Researcher: This site on Caenorhabditis briggsae Mediator subunit 20 (mdt-20) mixes greasy side chains with flexible, positively charged ones. A binder must cover the former without stranding the latter away from water or a polar partner. Our candidate is an antibody Fv.

Target: MGVSWVFEAEQTAKSVERILEGIGAELMGQFQVDVIPYNPATPSTDYATNIVMHHSKCPQSTFSICPKTDFRVSPKAVCDRGFDLILGKLAGGLVIDNAGKIEINGNEYNIHSDWTVRVGTATQGTTVKGVVVEVEYDPTVIIVQCREMMAEFIKQVFNKYHETQPEIFKITEKPERYSTLDTMWQYLQIAAKLRKKT

Starting antibody: VH: EVQLVQSGAEVKKPGATVKISCKVSGYTFTDYYMNWVQQAPGKGLEWMGWVDPEDGETDVAEKFQGRVTITADTSTDTAYMELSSLRSEDTAVYYCATDLYYWGSYFDYWGQGTTVTVSS VL: DIQMTQSPSSLSASVGDRVTITCKASQSISSYVDWYQQKPGKAPKLLIYAASSLQSGVPSRFSGSGSGTDFTFTISSLQPEDIATYYCQQSYSTPYTFGGGTKVEIK

In silico complex, binder last:
Amino acid sequence: MGVSWVFEAEQTAKSVERILEGIGAELMGQFQVDVIPYNPATPSTDYATNIVMHHSKCPQSTFSICPKTDFRVSPKAVCDRGFDLILGKLAGGLVIDNAGKIEINGNEYNIHSDWTVRVGTATQGTTVKGVVVEVEYDPTVIIVQCREMMAEFIKQVFNKYHETQPEIFKITEKPERYSTLDTMWQYLQIAAKLRKKT
Amino acid sequence: EVQLVQSGAEVKKPGATVKISCKVSGYTFTDYYMNWVQQAPGKGLEWMGWVDPEDGETDVAEKFQGRVTITADTSTDTAYMELSSLRSEDTAVYYCATDLYYWGSYFDYWGQGTTVTVSS
Amino acid sequence: DIQMTQSPSSLSASVGDRVTITCKASQSISSYVDWYQQKPGKAPKLLIYAASSLQSGVPSRFSGSGSGTDFTFTISSLQPEDIATYYCQQSYSTPYTFGGGTKVEIK
């Protein structure tokens, strides 16, 4: 995976897809991201909600984040597909919160081979919470090489959203290489905000 | 070391406007919603609304629609709540509050409160 | 809007007593209930989040339970410093709503 910029769109998923089709984007298939909270089973001073996530483009991976005040201090891991099963079986540990789950389902598009755009509808249970767009620049994993070009792409395609960069793009400490966890952090932040909306 | 510091007590006449500030330190202001909560004397807590400091998006409880404006100034890490057309029943303590636990909307940090008294 | 019905509105108990406060939501809200303690002249303090999760620095005599619509907050052994008003809050959807509060006093 390359560098991704994930944002909430104000338009419907169909409106976003119409924009992409109008500039010649090629439909490549479907994608899914899910964001699944696991809560402490019993009162604890040291346990927090563990957010377990999956992205259909990484079918062999389970992503786990215990979100704290920011990305740098949040415990996080990439695990194999069996991790969810282990969490569900730990006595006195974590319990899945199915009602709090956010699912993002939609379509993936390719533009000029270098760009992948994923457009999905986010739902909590049966309630639609919003539309999420992921713009991926495939050729690099170095944020500084592409972030200004990605902003220009978003500006040219959507004529908005380009002025608010993801938090992960502003972290300068390190690493210089972008990873899938950085994408999943963006999905986590958006899902958390969408849950707070009616 | 997270701190939410509110502006001082206010005494206002009916029909006036009050603007309360909430200055933040100890976390990244633009990453979390800022909420405002009203507590009338001897009464419970009532959520007024939130602002997203990142983009200025807000949500305001129906009771306060049209009279409350919630804003954020990212250059000073300060949130504001402005309540217009003040009435005697707006006499209350007003709190700013935020949650730094991403998954939830519970308030783990609160300002000290600002007393607003509306009297003739 | 989701209504939170909290009971009792007040109670008196002796030091060492078990105290139980309940909240009922007008619709299912899973585990999205939080409990606050408020002492006179002070801001509320979060004690319990996500129905049963204990906030950092909160004594273990405080606990919470429940899911769906019925929630319980318990002080296992009441201490003099626990004199306060306690509130539940639903954090499932806006507008976030609080219970009416429970004033806890020592006999």
């Amino acid at each position: 995976m390359g560098v991704s910029w994930v944002f909430e769109a104000e338009q419907t998923a169909k409106s976003v897809e119409r924009i992409l089709e109008g500039i010649g984007a090629e439909l490549m298939g479907q994608f899914q991201v899910d964001v699944i909270p696991y809560n402490p089973a019993t009162p604890s001073t040291d346990y927090a909600t563990n957010i377990v996530m999956h992205h259909s483009k990484c079918p062999q991976s389970t992503f786990s984040i215990c979100p704290k005040t920011d990305f740098r201090v949040s415990p996080k891991a990439v695990c194999d597909r069996g991790f969810d099963l282990i969490l569900g079986k730990l006595a006195g540990g974590l319990v899945i919160d199915n009602a709090g789950k956010i699912e993002i389902n939609g379509n993936e598009y390719n533009i000029h081979s270098d760009w992948t755009v994923r457009v999905g509808t986010a739902t909590q249970g049966t309630t639609v919470k919003g539309v999420v767009v992921e713009v991926e620049y495939d050729p690099t994993v170095i944020i500084v090489q592409c972030r200004e070009m990605m902003a220009e792409f978003i500006k040219q395609v959507f004529n908005k959203y380009h002025e608010t960069q993801p938090e992960i793009f502003k972290i300068t400490e390190k690493p210089e290489r972008y990873s899938t966890l950085d994408t999943m952090w963006q999905y986590l932040q958006i899902a958390a905000k969408l849950r707070k909306k009616t | 070391e997270v701190q939410l510091v509110q502006s001082g007590a206010e005494v206002k006449k009916p029909g006036a406007t009050v603007k309360i500030s909430c200055k933040v330190s100890g976390y990244t202001f633009t990453d979390y919603y800022m909420n405002w909560v009203q507590q009338a004397p001897g009464k419970g807590l009532e959520w007024m609304g939130w602002v997203d400091p990142e983009d200025g998006e807000t949500d305001v409880a129906e009771k306060f629609q049209g009279r409350v404006t919630i804003t954020a100034d990212t250059s000073t890490d300060t949130a504001y709540m402005e309540l217009s057309s003040l009435r005697s029943e707006d006499t209350a303590v007003y709190y700013c509050a935020t949650d730094l636990y991403y998954w939830g909307s519970y308030f783990d940090y609160w300002g000290q409160g600002t007393t607003v008294t509306v009297s003739s | 809007d989701i209504q939170m019905t909290q009971s009792p509105s007040s109670l008196s108990a002796s030091v060492g007593d078990r105290v139980t406060i309940t909240c009922k939501a007008s619709q299912s809200i899973s585990s999205y209930v939080d409990w606050y303690q408020q002492k006179p002249g002070k801001a509320p303090k979060l004690l319990i989040y996500a129905a049963s999760s204990l906030q950092s620095g909160v004594p273990s005599r405080f606990s919470g339970s429940g899911s769906g619509t019925d929630f319980t907050f318990t002080i296992s052994s009441l201490q003099p410093e626990d004199i306060a008003t306690y509130y539940c809050q639903q954090s499932y959807s806006t507008p976030y709503t609080f219970g009416g509060g429970t004033k806890v006093e020592i006999k």

Modeller: Every structure and binding effect here is computed, not measured. Antibody residues carry HC or LC for heavy or light chain; unprefixed residues are the target's. Numbering is sequential along each chain.

Researcher: What about HC Thr98 to Arg, at the base of CDR-H3, where threonine has no stable target contact?

Modeller: It is predicted to be harmless but no help. Arginine finds no partner either, and the parent sequence, our best design so far, stays.

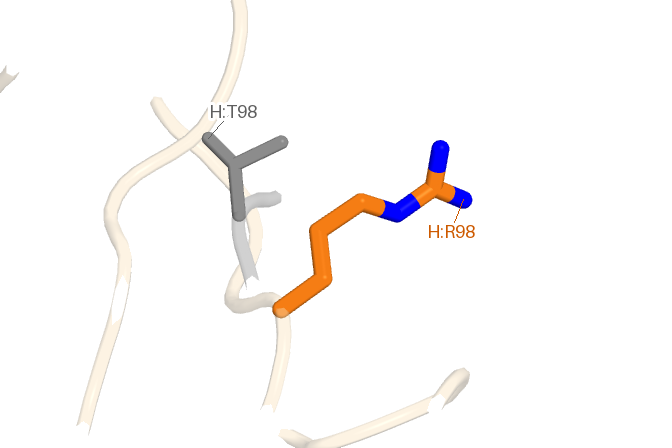
HC Thr98 to Arg, old side chain gray and new orange, with no target residue (otherwise blue) near enough to draw. Each close-up shows one of several predicted models, with close polar atoms joined by dashes; the text follows the consensus of the predictions, so the two can differ.

Researcher: In CDR-H3, take HC Asp99 to Gly, HC Leu100 to Arg, HC Tyr101 to Asp and HC Ser105 to Asp. The originals respectively salt-bridge Lys196, rest against Thr69, hydrogen-bond Thr49 and graze Lys196.

Modeller: A predicted gain makes this the parent sequence. The bridge goes, but HC Asp101 meets Lys68 and HC Asp105 meets Lys196. Acids beside lysines may help, though no swap is isolated.

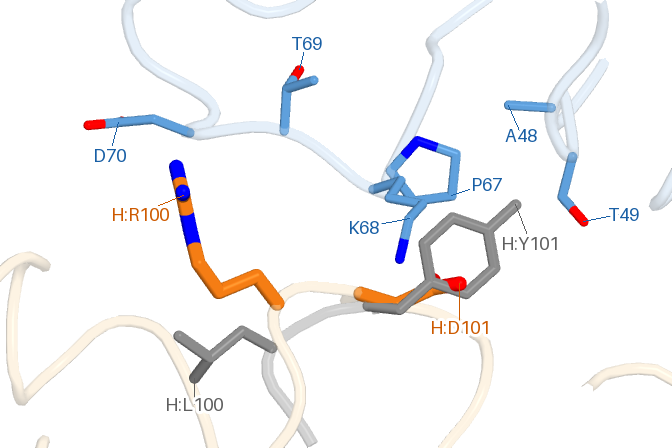
HC Tyr101 to Asp and HC Leu100 to Arg, with Thr49, Lys68 and Thr69.

Researcher: And HC Gly104 to Ser with HC Tyr109 to Pro? Only the glycine reaches the target, brushing Arg195 and Lys196.

Modeller: The mutant ranks level and is set aside. Serine merely skims Thr49 and Arg195, and proline engages nothing.

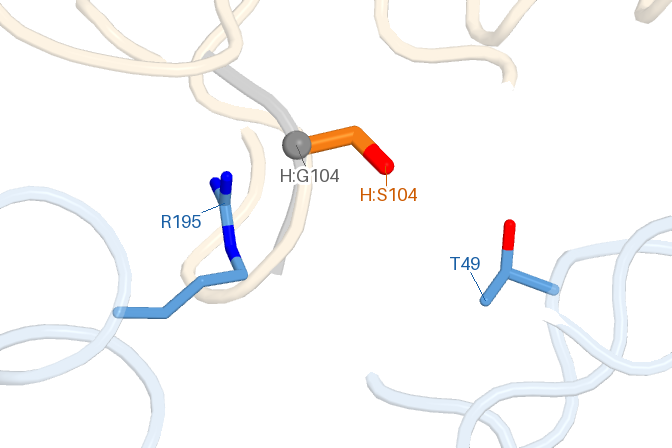
HC Gly104 to Ser, with Thr49 and Arg195.

Researcher: How about HC Thr98 to Arg with HC Gly99 to Asp, where neither holds a contact?

Modeller: It ranks lower. The Lys196 bridge returns, but the antibody shifts and HC Asp101 leaves Lys68, which may offset it.

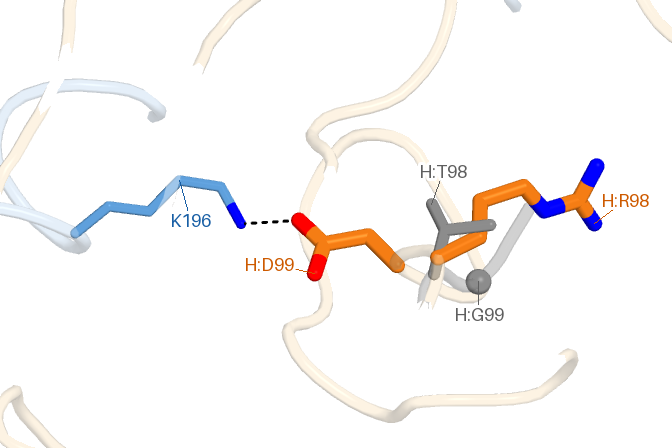
HC Gly99 to Asp and HC Thr98 to Arg near Lys196, old binder overlaid on the new pose.

Researcher: Consider HC Gly99 to Asp, HC Arg100 to Leu and HC Asp101 to Tyr. Glycine has no partner, arginine grazes the Pro67–Thr69 loop, and aspartate lies against Lys68.

Modeller: That is a predicted loss. No reliable binding geometry emerges, so contacts cannot explain it.

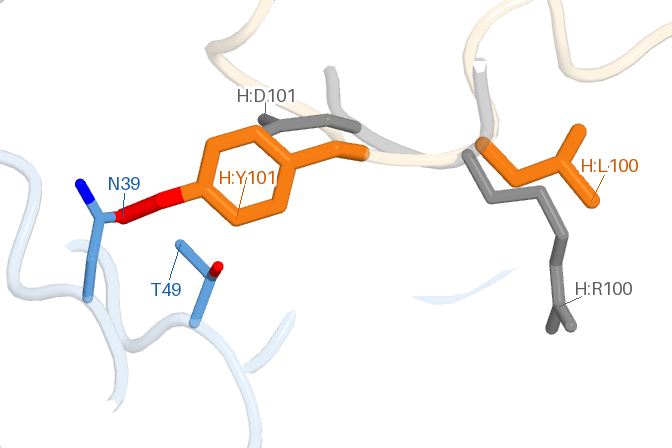
HC Asp101 to Tyr and HC Arg100 to Leu, overlaid in the new pose, with Asn39 and Thr49.

Researcher: What if HC Arg100 to Leu, beside that loop, accompanies LC Ser93 to Asp, whose serine brushes Lys196 and Lys197?

Modeller: This mutant is predicted to bind more weakly. Both replacements make only glancing contact, while HC Tyr33 leaves Lys193 and HC Asp101 leaves Lys68, possibly explaining the cost.

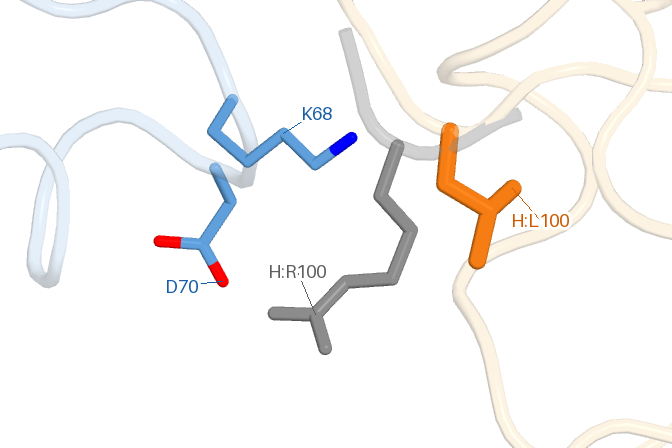
HC Arg100 to Leu, with Lys68 and Asp70.

Researcher: Take HC Glu54 to Arg, HC Asp101 to Tyr and HC Gly104 to Ser. The CDR-H2 glutamate sits near like-charged Glu167, aspartate contacts Lys68, and glycine skims Arg195 and Lys196.

Modeller: The predicted gain is large, and this becomes the parent sequence. The new side chains touch only lightly, but the pose moves: HC Tyr102 hydrogen-bonds Gln189, and the HC Arg100 backbone bonds to Lys196. Relieved repulsion may contribute, though the swaps cannot be separated.

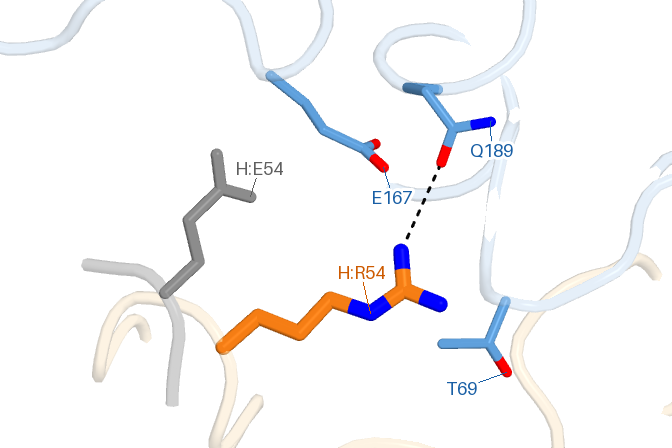
HC Glu54 to Arg, with Thr69, Glu167 and Gln189.

Researcher: And HC Tyr33 to Gln, HC Glu57 to Trp, HC Tyr101 to Lys and LC Ser52 to Phe? The first leans on Lys196, the second bridges Lys193 and Lys197, and the others make faint contact.

Modeller: Together they are predicted to be harmful. Glutamine hydrogen-bonds Lys196 and phenylalanine covers Pro43. Tryptophan lies against Lys193 and Lys197 but cannot pair their charges, a plausible cost.

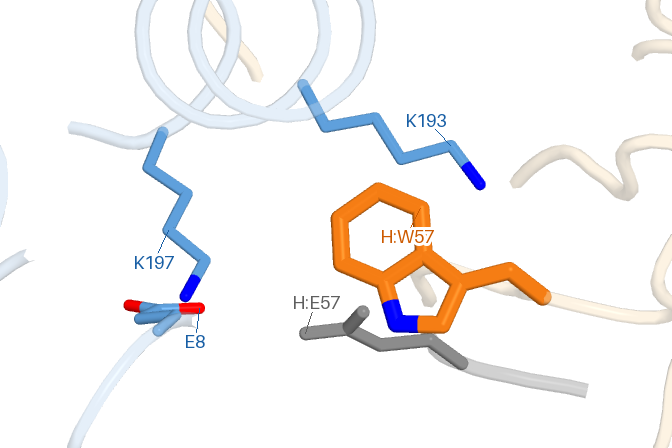
HC Glu57 to Trp, with Glu8, Lys193 and Lys197.

Researcher: What of HC Tyr102 to Ser, LC Tyr32 to His and LC Ser52 to Trp? The HC tyrosine contacts Pro67, Gln189 and Ala192, the LC tyrosine hydrogen-bonds Asp97, and serine grazes Pro43.

Modeller: The mutant ranks lower. In a shifted pose, histidine bonds to Arg195 and tryptophan reaches Tyr47, apparently too little to replace the tyrosine contacts and a lost bridge between HC Asp52 and Lys193.

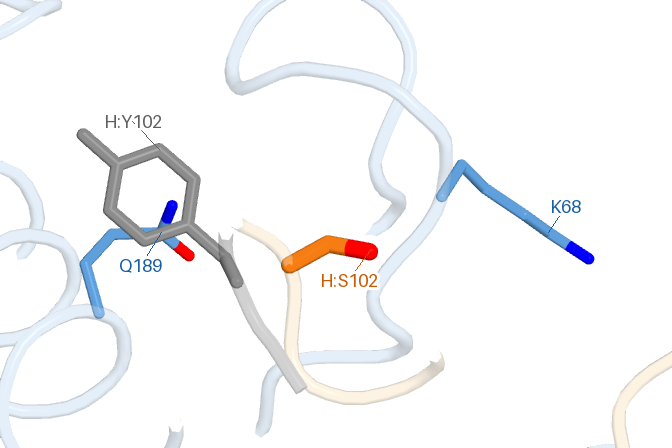
HC Tyr102 to Ser, overlaid in the new pose, with Lys68 and Gln189.

Researcher: Consider HC Thr98 to Arg, HC Gly99 to Asp, HC Arg100 to Leu, HC Tyr101 to Phe and LC Ser93 to Asp. The old arginine's backbone bonds to Lys196, tyrosine brushes Ala192 and Lys196, and the rest lack partners.

Modeller: This is predicted to bind more tightly and becomes the parent sequence. HC Asp99 bridges Lys196, and LC Asp93 bridges Lys129. Both appear in earlier, lower-ranking mutants, so any benefit probably depends on pose and neighbours.

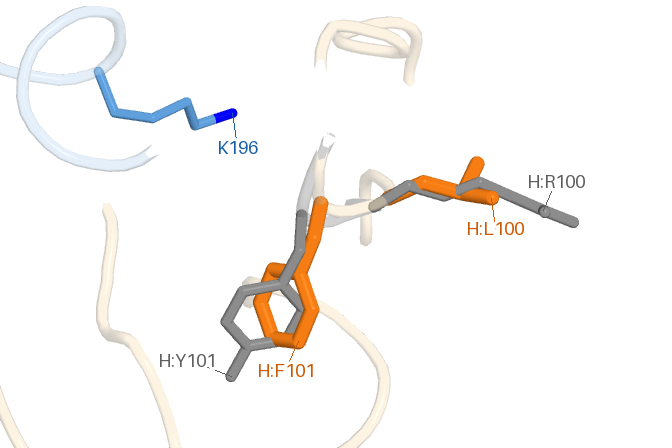
HC Arg100 to Leu and HC Tyr101 to Phe, with Lys196.

Researcher: And HC Tyr106 to Trp, where tyrosine has no lasting contact?

Modeller: The prediction is neutral, so the parent sequence stands. The larger ring reaches Tyr47, perhaps offset by lost packing around Lys193.

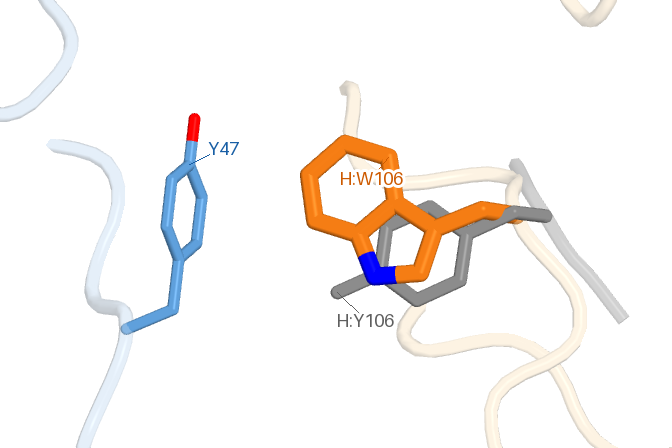
HC Tyr106 to Trp, with Tyr47.

Researcher: Take HC Phe101 to Tyr, HC Tyr102 to Ser and HC Trp103 to Ser. Phenylalanine is unengaged, tyrosine bonds to Gln189, and tryptophan nestles among Val35, Pro37, Ile51, Leu188 and Ala192.

Modeller: A large predicted loss follows, with no dependable pose. Serines presumably cannot fill the space the two rings occupy.

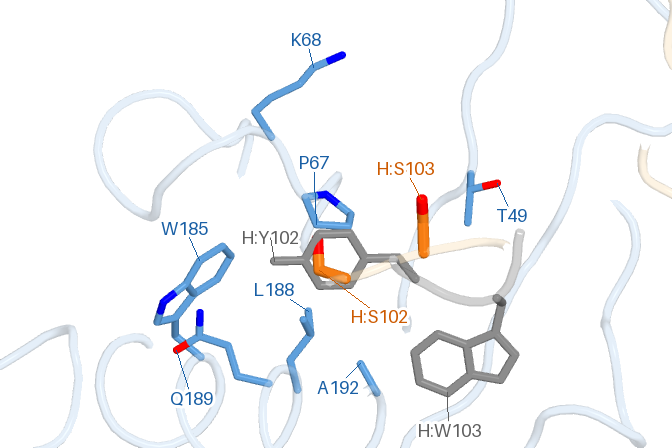
HC Trp103 to Ser and HC Tyr102 to Ser, with Pro67, Leu188, Gln189 and Ala192.

Researcher: How about HC Tyr102 to Val, at that Gln189 contact, with LC Tyr92 to Met? The latter tyrosine packs against and hydrogen-bonds Ala99 and Gln124.

Modeller: It ranks far lower. Valine contacts Leu188, Gln189 and Ala192, and methionine keeps Ala99, but the hydrogen bonds vanish. Greasy contact alone seems insufficient at one or both positions.

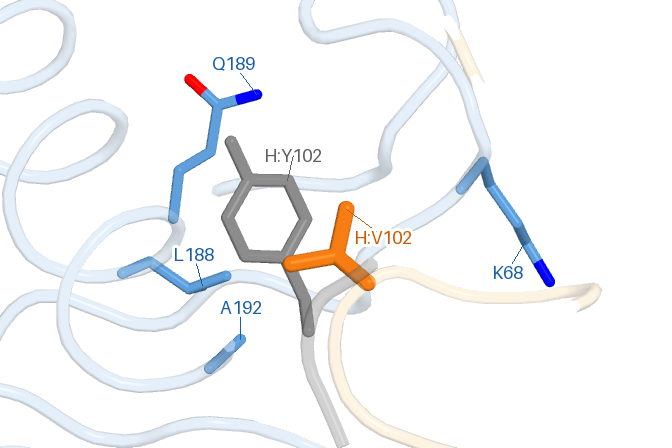
HC Tyr102 to Val, overlaid in the new pose, with Leu188, Gln189 and Ala192.

Researcher: And HC Asn35 to His, HC Phe101 to Tyr and HC Ser104 to His? Only serine makes contact, grazing Thr49.

Modeller: The set is predicted to be harmful. The new residues add faint contacts at most, while HC Trp50 leaves Lys193 and LC Tyr96 loses its Lys196 hydrogen bond, suggesting an indirect cost.

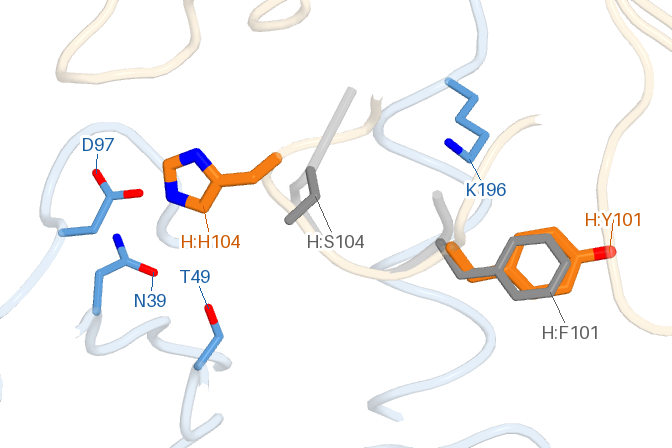
HC Ser104 to His and HC Phe101 to Tyr, with Asn39, Thr49 and Lys196.

Researcher: What about HC Leu100 to Arg with HC Tyr106 to Trp? Leucine skims Lys196, and tyrosine has no partner.

Modeller: This ranks slightly higher and becomes the parent sequence. Tryptophan and LC Tyr49 meet Tyr47, and HC Ser104 hydrogen-bonds Thr49. Since tryptophan alone is neutral, arginine seems to contribute, though its faint Lys196 contact does not explain how.

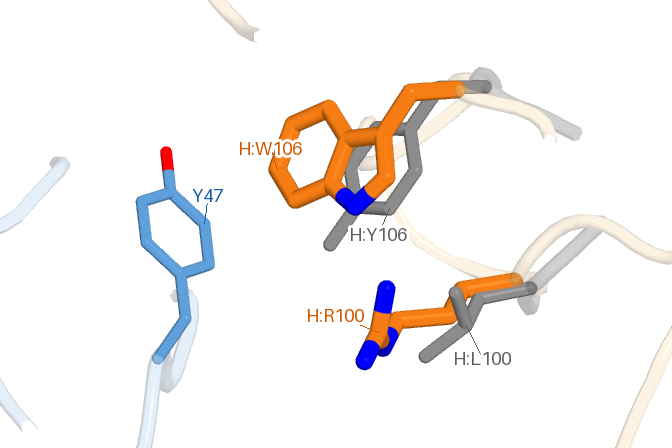
HC Leu100 to Arg and HC Tyr106 to Trp, with Tyr47.

Researcher: Consider HC Asp99 to Trp and LC Thr94 to Gln. Aspartate bridges Lys196, and threonine hydrogen-bonds the backbone from Lys196 through Thr198.

Modeller: Weaker binding is predicted. Tryptophan rests on Lys196 and glutamine on Thr198, probably a poor trade for those polar bonds.

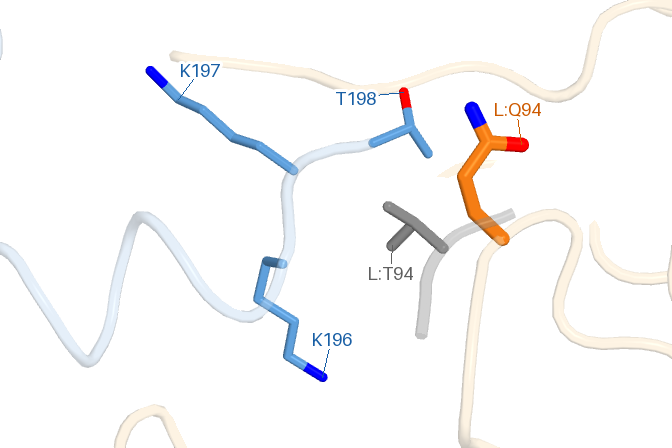
LC Thr94 to Gln, with Lys196, Lys197 and Thr198.

Researcher: And HC Val60 to Tyr in the framework, with HC Phe101 to Tyr and HC Tyr109 to Pro? Only phenylalanine reaches the target, brushing Ala192.

Modeller: There is a slight predicted loss. HC Tyr60 grazes Thr198 and HC Tyr101 skims the helix around Ala192; the contacts offer no clear cause.

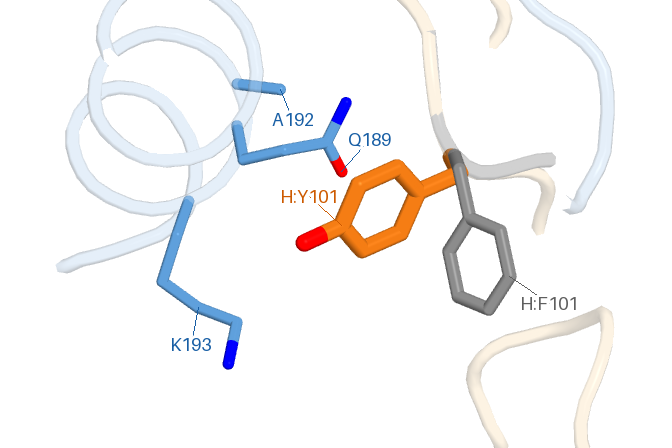
HC Phe101 to Tyr, with Gln189, Ala192 and Lys193.

Researcher: Which design ranks highest overall?

Modeller: The current parent sequence, far above the start and with a confidently predicted interface. Its new residues are HC Arg54, HC Arg98, HC Arg100, HC Phe101, HC Ser104, HC Asp105, HC Trp106 and LC Asp93.

Final antibody: VH: EVQLVQSGAEVKKPGATVKISCKVSGYTFTDYYMNWVQQAPGKGLEWMGWVDPRDGETDVAEKFQGRVTITADTSTDTAYMELSSLRSEDTAVYYCARDRFYWSDWFDYWGQGTTVTVSS VL: DIQMTQSPSSLSASVGDRVTITCKASQSISSYVDWYQQKPGKAPKLLIYAASSLQSGVPSRFSGSGSGTDFTFTISSLQPEDIATYYCQQSYDTPYTFGGGTKVEIK

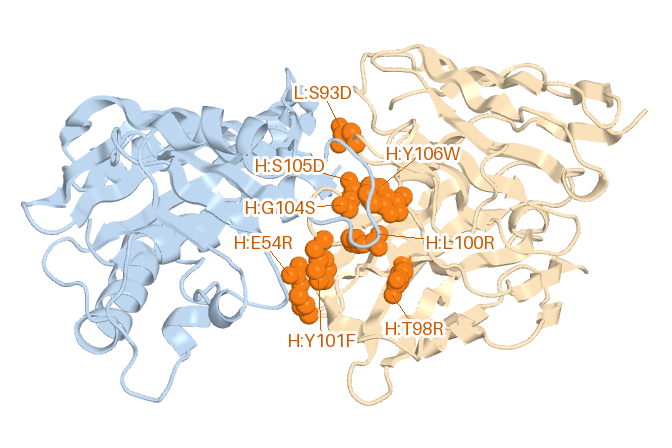
The final complex, target pale blue and binder pale orange, with changed side chains as orange spheres.

Researcher: What does this target want from a binder?

Modeller: The predictions favor an aromatic core with acids around it. HC Trp103 fills the hydrophobic patch by Val35 and Leu188, while HC Tyr102, LC Tyr32 and LC Tyr92 combine packing with hydrogen bonds. HC Asp52, HC Asp55 and HC Glu57 pair with Lys193, HC Asp99 and HC Asp105 with Lys196, and LC Asp93 with Lys129. Small, polar LC Thr94 holds the target's tail.

Although the evidence comes from combined swaps, the predictions disfavor shrinking the central rings or trading salt bridges and hydrogen bonds for bulk. They also favor judging each charge pair in context, since the same bridge appears in both higher- and lower-ranking mutants.